Side-chain swaps in an antibody Fv against a Thermodesulforhabdus norvegica protein

The target is the polymerase beta nucleotidyltransferase domain-containing protein from Thermodesulforhabdus norvegica.

Target sequence: MDKERGLQAAIDILKERGAKRIVLFGSTAKGTHGRHSDIDLACEGIPPAQFFKVLGELLFTTGESIDLVDMREVKGTLRRRIEREGVLLYETK

Starting Fv, numbered sequentially along each chain: VH: QVQLQQSGPEDVKPGASVKISCKASGYSISSSNLNFNWVKQSPGKGLEWLAHIRYNGFTDYNPSLKSRATLTVDKSSSTVYLELRSLTSEDSSVYYCARAEVENYVYVMDYWGQGTTVTVSS VL: DIVMTQTPSSLPVSLGDQASISCRSSQSLEKFIGMTLLEWYLQKPGQSPKLLIYKASNRASGVPDRFSGSGSGTDFTLKISRVEAEDLGIYYCFQSVNVPKTFGAGTKLELK

Predicted starting complex, target first:
């Protein structure tokens, strides 16, 4: 339940910050940057210069262990995992 | 209103191929709303998931198809296709297409076609 | 493959009875934390399947509140508090955690 509320808040923040697409993917023992995260999100449409500020806002506002990746930057095995297993949570029309 | 209209019945011989169509009306298919599944139902039997195309265009197939199937999309006509090759009597079934929609963060099949009956007879 | 086992295969009822259908999976259906990818479908005679329940316990739009889903992990239940004639048909559970996605074998809800 708390995870679902945190996920909804994260989606709302990302939409307000210009995300055009948001995808939920599974976590591993270590997330991006060597950290463990419970909620792993991939997005498109957030300018690279704002990316870490937006991630900081997600973490402080939700209180959840969240990792955020830019889908335009992700490659290799992680990209394949997101594309094959991820759940589209939001996309602009 | 959103509807999925499938092509009519097929009566074919073993070894033939068929290509079943599923035309969406009430909305246009785009890269952002690709989310279709194909489901098989044999006479007197249950449902078997066959294939899907994901929101990003990737396809996956049930291994039970043994690589005999191809799912394609024609966005200009808002039509999804399932081609089945090398048909046997075990392929005699009703085939459904279903549109998956996101509800509360999960894909659910809440729009279904009327079904297409394929009969494979010697 | 995730095996979905439904019981019973046939459930004879009288109208107004409570009905209960079980579905068990060979693996956990929690794909992401807090997301259980278990659905229930009803197929009435001569019709396409219709979504009833998603995420184990959420009723789809337009589904009467006499339908309720429960369960987590590998054990799930669909209950109908007062069976009506329009509820007769075959009920399927369904998982979308892994490819291939899989249905249970179905439970036929029928009049005694």
């Amino acid at each position: 339940m708390d995870k679902e509320r945190g996920l909804q808040a994260a989606i709302d923040i990302l939409k307000e910050r210009g995300a055009k697409r948001i995808v939920l993917f599974g976590s591993t023992a270590k997330g991006t940057h060597g950290r463990h995260s419970d909620i792993d999100l991939a997005c498109e449409g957030i300018p690279p210069a704002q990316f870490f500020k937006v991630l900081g806002e997600l973490l402080f506002t939700t209180g959840e262990s969240i990792d955020l990746v830019d889908m335009r930057e992700v490659k290799g095995t992680l990209r394949r995992r997101i594309e094959r297993e991820g759940v589209l949570l939001y996309e602009t029309k | 209103q959103v509807q999925l209209q499938q092509s009519g019945p097929e009566d074919v011989k073993p070894g033939a191929s068929v290509k079943i169509s599923c035309k969406a009306s009430g909305y246009s298919i785009s890269s952002s709303n690709l989310n279709f599944n194909w489901v098989k139902q044999s006479p007197g039997k249950g449902l078997e998931w066959l294939a899907h195309i994901r929101y990003n265009g990737f396809t996956d197939y049930n291994p039970s198809l043994k690589s005999r199937a191809t799912l394609t999309v024609d966005k200009s006509s808002s039509t999804v296709y399932l081609e089945l090759r090398s048909l046997t009597s075990e392929d005699s079934s009703v085939y459904y297409c279903a549109r998956a929609e996101v509800e509360n963060y999960v894909y659910v099949m809440d729009y279904w076609g009327q079904g297409t009956t394929v009969t494979v007879s010697s | 493959d995730i095996v979905m086992t439904q019981t019973p295969s046939s459930l004879p009822v009288s109208l107004g009875d409570q009905a209960s259908i079980s579905c068990r999976s060979s693996q956990s259906l929690e794909k992401f934390i807090g997301m259980t990818l278990l659905e229930w479908y009803l197929q009435k005679p001569g019709q396409s399947p219709k979504l009833l329940i998603y995420k184990a316990s959420n009723r789809a739009s337009g589904v009467p509140d006499r339908f309720s889903g429960s369960g987590s992990g590998t054990d799930f239940t669909l209950k109908i508090s007062r069976v009506e004639a329009e509820d007769l048909g075959i009920y399927y559970c369904f998982q979308s955690v892994n490819v291939p996605k899989t249905f249970g074998a179905g439970t036929k809800l029928e009049l005694k």

All structures and binding outcomes here are computed predictions, not measurements.

How does VH S32D in CDR-H1, together with VH Y105L in CDR-H3, rate as a modification to binding?

Prediction: Neutral, most likely, so the starting design remains the baseline. VH S32 rests against target E91, whereas aspartate only grazes target L88 and E91. VH Y105 hydrogen-bonds to target Q8 and lies against Q8, I11 and L89, while the smaller leucine meets target L7 instead. The tyrosine's hydrogen bond therefore seems dispensable.

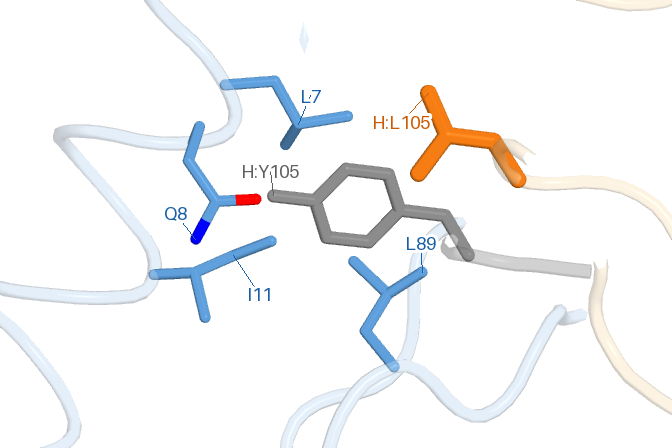
VH Y105L beside target L7, Q8, I11 and L89, with the old side chain gray, the new one orange and target residues blue. Dashes in these pictures mark polar contacts in a single prediction; some don't hold up in repeat predictions, and the text doesn't count them.

How would you characterise the binding outcome of VH Y107R in CDR-H3?

Prediction: Essentially unchanged binding, and the baseline stays. The tyrosine sits against target V87 and L88 and hydrogen-bonds to the L88 backbone. Arginine merely brushes L88, which suggests that the interface depends little on this ring.

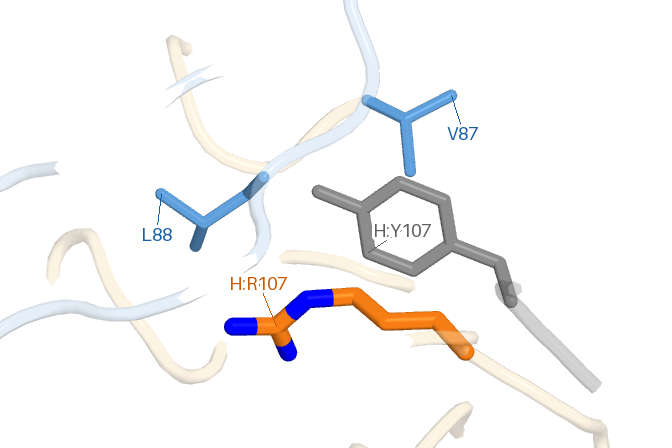
VH Y107R near target V87 and L88.

Would you expect VH F58D in CDR-H2, with VH Y105L, to loosen the binder's hold?

Prediction: Yes, it loosens greatly, and neither swap is kept. In the baseline, VH F58 leans on target E83 and R84, and VH Y105 on target Q8, I11 and L89. The variant cannot be placed reliably. Since Y105L is tolerated in the first variant, suspicion falls on F58D, which removes a ring and puts negative charge near target E83.

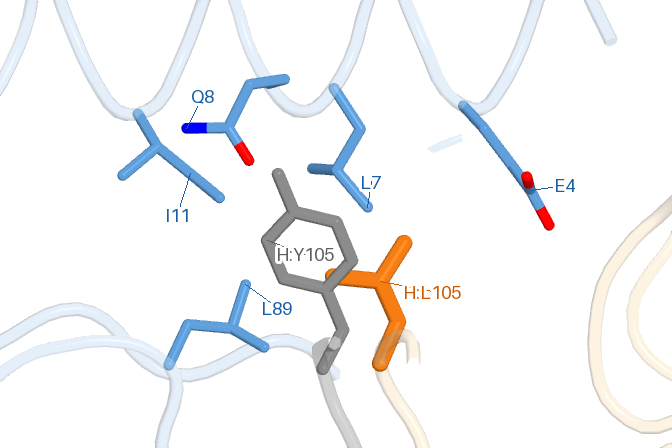
VH Y105L with target E4, L7, Q8, I11 and L89.

What is the effect on binding of VH R54G in CDR-H2 plus VH Y107R, in brief?

Prediction: Strongly negative, so the baseline stands. VH R54 hydrogen-bonds to the backbone of target E83, R84 and G86, and glycine has no side chain to do so. No dependable pose emerges. Y107R alone is neutral, so the damage probably comes from losing R54, at least in this pairing.

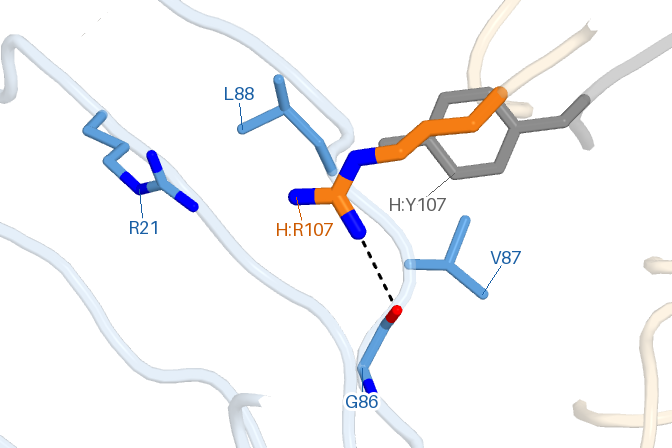
VH Y107R alongside target R21, G86, V87 and L88.

Is VH N56G in CDR-H2 likely to make the binder stickier toward the target?

Prediction: No, likely far less sticky, and the swap is dropped. The asparagine hydrogen-bonds to the backbone of target E83, and replacing it is enough to leave the complex uncertain. The lost bond may be responsible, or glycine may make the loop too flexible.

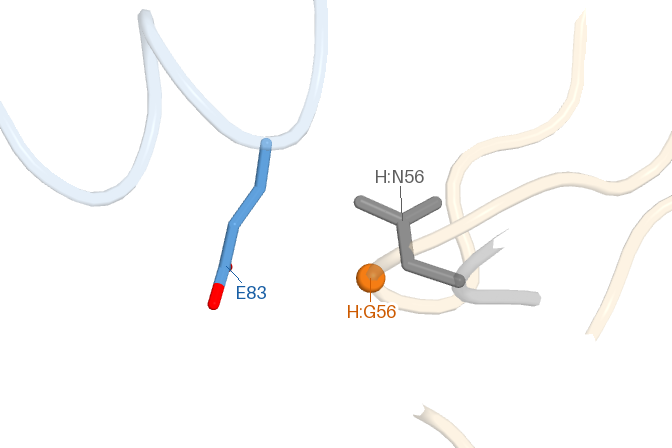
VH N56G next to target E83.

How do VH V102F and VH Y105D, both in CDR-H3, rate as a modification to binding?

Prediction: Very harmful, most likely, and both are discarded. Baseline VH V102 only skims target L88, while VH Y105 covers target I11 and L89. The variant has no trustworthy placement. Aspartate may suit that greasy patch poorly, or phenylalanine may crowd position 102, but the effects cannot be separated.

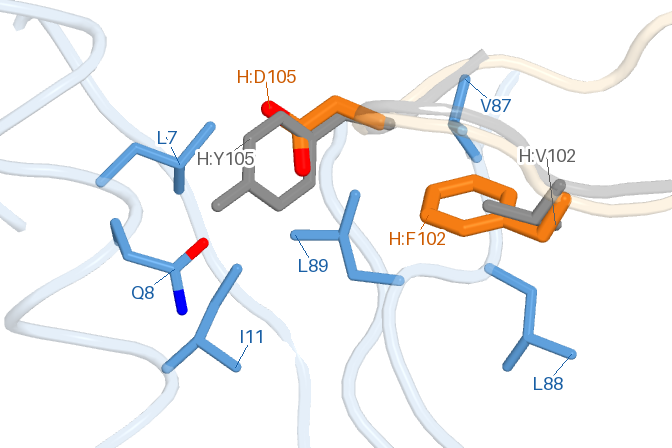
VH Y105D and V102F laid onto the baseline pose, with target L7, Q8, I11, V87, L88 and L89.

How would you characterise the binding outcome of VH F58S with VH Y105R?

Prediction: Severely impaired binding, leaving the baseline as it is. Serine removes the ring lying against target E83 and R84, and arginine brings charge to the position facing target I11 and L89. Either could plausibly hurt, and the modelled complex is too uncertain to show new contacts.

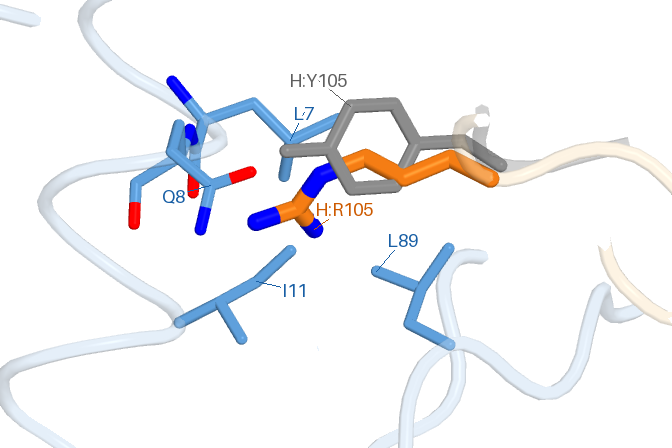
VH Y105R laid onto the baseline pose, near target L7, Q8, I11 and L89.

Would you expect VH R54S and VH Y107M to loosen the binder's hold?

Prediction: Yes, by a wide margin, so neither carries forward. No convincing pose is found. Serine is probably too short to reproduce the arginine's bonds to the backbone of target E83, R84 and G86. Methionine removes the ring beside target V87 and L88, although the earlier tolerance at VH 107 makes it the weaker suspect.

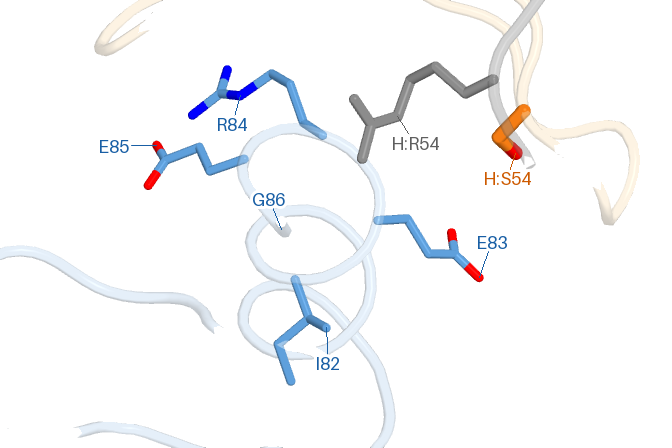
VH R54S facing target I82 through G86.

What is the effect on binding of VH Y55F in CDR-H2 plus VH Y107G?

Prediction: Neutral, and the baseline is retained. VH F55 keeps the tyrosine's contacts with target R21, V23 and L88, so the hydroxyl looks unnecessary. VH G107 makes no lasting contact, and VH S32 leaves target E91. Meanwhile VH V102 settles against target L88, perhaps making up for the missing ring.

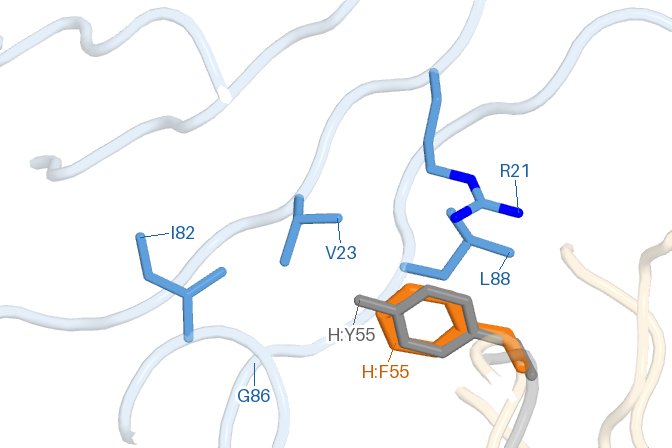
VH Y55F among target R21, V23, I82, G86 and L88.

Are VH R54K and the CDR-L1 swap VL F32N likely to make the binder stickier?

Prediction: No, likely less sticky, and both are set aside. The variant's pose is unresolved. Lysine keeps the charge but lacks arginine's branched array of hydrogen-bond donors for the target backbone. Asparagine removes a ring that covers target L24, F25, G26 and V87. Either loss could explain the decline.

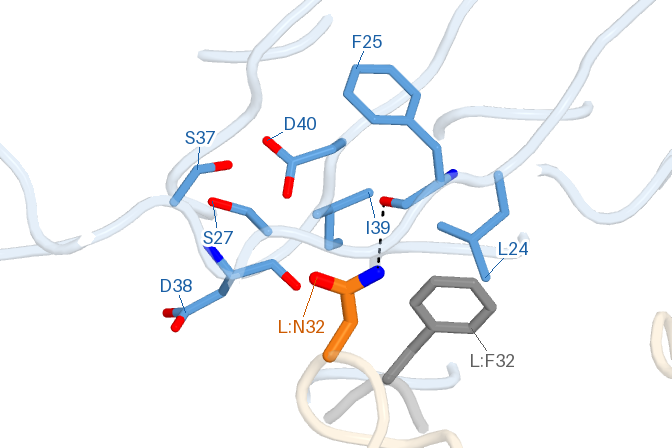
VL F32N near target L24, F25, D38 and I39.

How do VH N56K and VH Y107I rate as a modification to binding?

Prediction: Very harmful, most likely, so the baseline holds. The original residues bond to the backbone of target E83 and L88 respectively, and the variant finds no reliable fit. Read alongside N56G, this hints that VH 56 needs asparagine's compact amide, though isoleucine may share the blame.

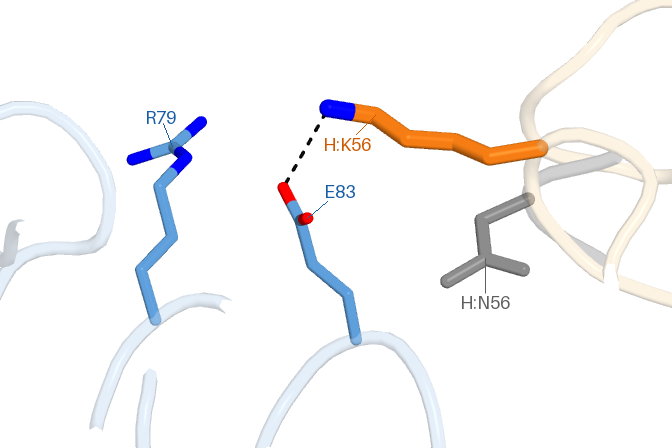
VH N56K with target R79 and E83.

How would you characterise the binding outcome of VH T59G in CDR-H2?

Prediction: Greatly impaired binding, with no credible pose, and the swap is rejected. VH T59 bonds to target R84 through its own backbone, which glycine also has, so the contacts do not explain the result. Threonine may help hold the loop in shape.

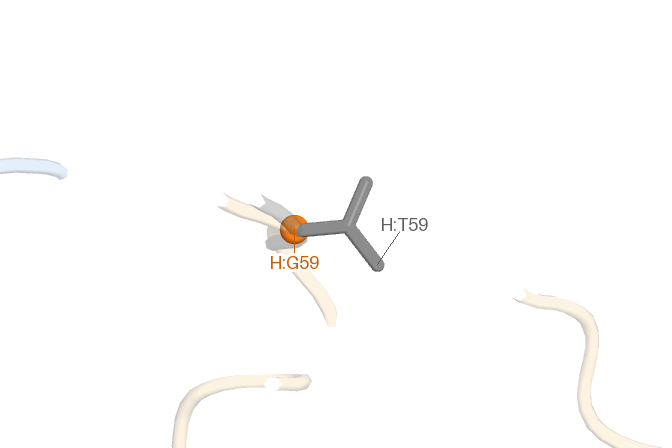
VH T59G, with no target residue close enough to draw.

Would you expect VH R54Q and VH Y105F to loosen the binder's hold?

Prediction: No, they tighten it, and this variant becomes the baseline. VH Q54 still bonds to the backbone of target R84 but not to E83 or G86. VH F105 gives up the bond to target Q8, keeps I11 and L89, and adds E4 and L7. Elsewhere, VH V102 gains target V87 and VH S32 loses target E91. A better seat for the nonpolar ring is a plausible cause, though F105 is not tested alone.

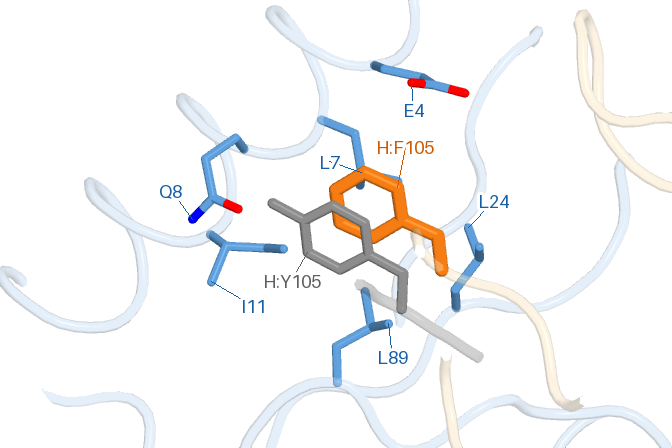
VH Y105F amid target E4, L7, Q8, I11, L24 and L89.

What is the effect on binding of VH S31N in CDR-H1 plus VL F32Y?

Prediction: Positive, and both swaps join the baseline. VH S31 hydrogen-bonds to target E91, whereas asparagine has no stable partner. VL Y32 loses target G26 but stays against L24, F25 and V87 and adds a hydrogen bond to the E85 backbone. VL I33 also reaches target I39. The new hydroxyl may anchor the ring, but the gain belongs to the pair.

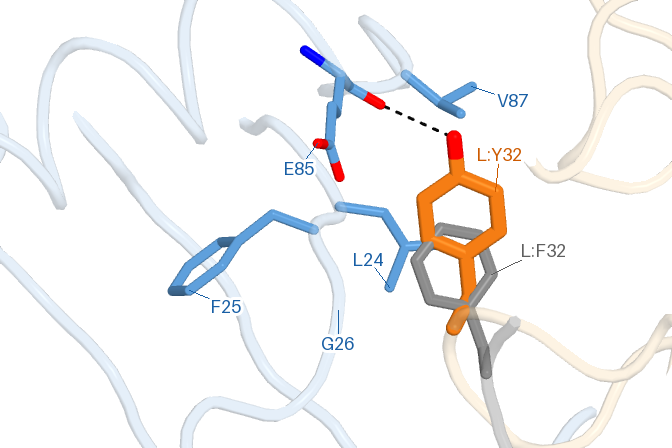
VL F32Y beside target L24, F25, G26, E85 and V87.

Is VH Q54R likely to make the binder stickier toward the target?

Prediction: Yes, likely stickier, and the swap is kept. Glutamine bonds only to the backbone of target R84. Arginine bonds to that of E83, R84 and G86 and lies against R84 and E85, probably thanks to its longer reach and extra donors. This single swap suggests that the earlier R54Q and Y105F pair gains despite its glutamine.

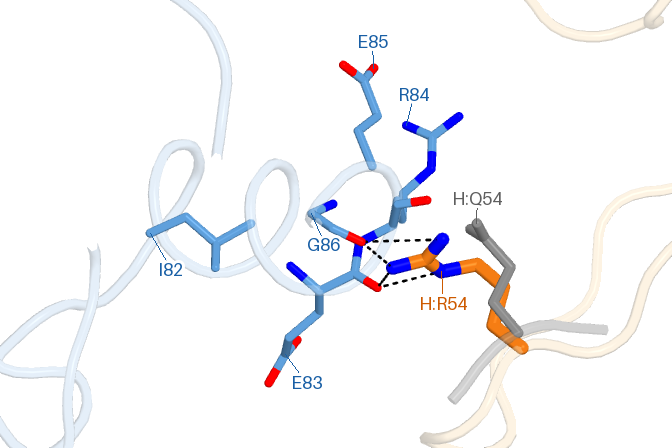
VH Q54R facing target I82 through G86.

This last variant is the best overall, with a confidently modelled interface and far better predicted binding than the start. It carries VH S31N, VH Y105F and VL F32Y, with VH R54 restored.

Final Fv: VH: QVQLQQSGPEDVKPGASVKISCKASGYSISNSNLNFNWVKQSPGKGLEWLAHIRYNGFTDYNPSLKSRATLTVDKSSSTVYLELRSLTSEDSSVYYCARAEVENFVYVMDYWGQGTTVTVSS VL: DIVMTQTPSSLPVSLGDQASISCRSSQSLEKYIGMTLLEWYLQKPGQSPKLLIYKASNRASGVPDRFSGSGSGTDFTLKISRVEAEDLGIYYCFQSVNVPKTFGAGTKLELK

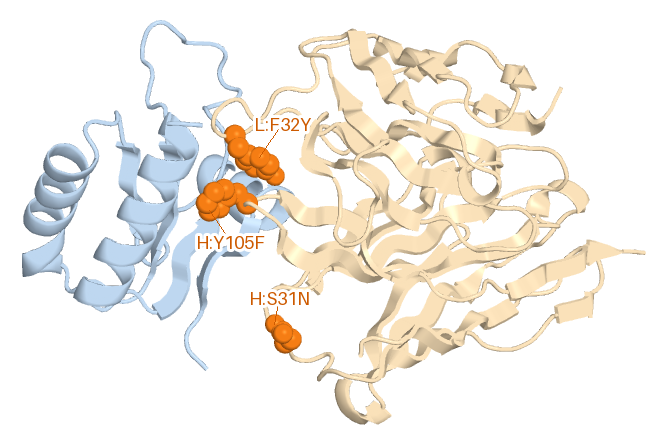
The final complex, with the target pale blue, the binder pale orange and side chains that differ from the start as orange spheres.

What does this target want from a binder? The predictions favor hydrogen bonds to its backbone from E83 to G86, supplied by arginine at VH 54, asparagine at VH 56 and tyrosine at VL 32. On the evidence of paired swaps, they also favor aromatic packing: VH F105 against target L7, I11 and L89, VL Y32 against target L24, F25 and V87, and VH F58 against target E83 and R84.

The ring at VH 107 and the hydroxyl at VH 55 appear optional. The predictions argue most directly against glycine at VH 56 or 59, and more tentatively against very small residues at VH 54, charge at VH 105, and small polar replacements for the rings at VH 58 and VL 32.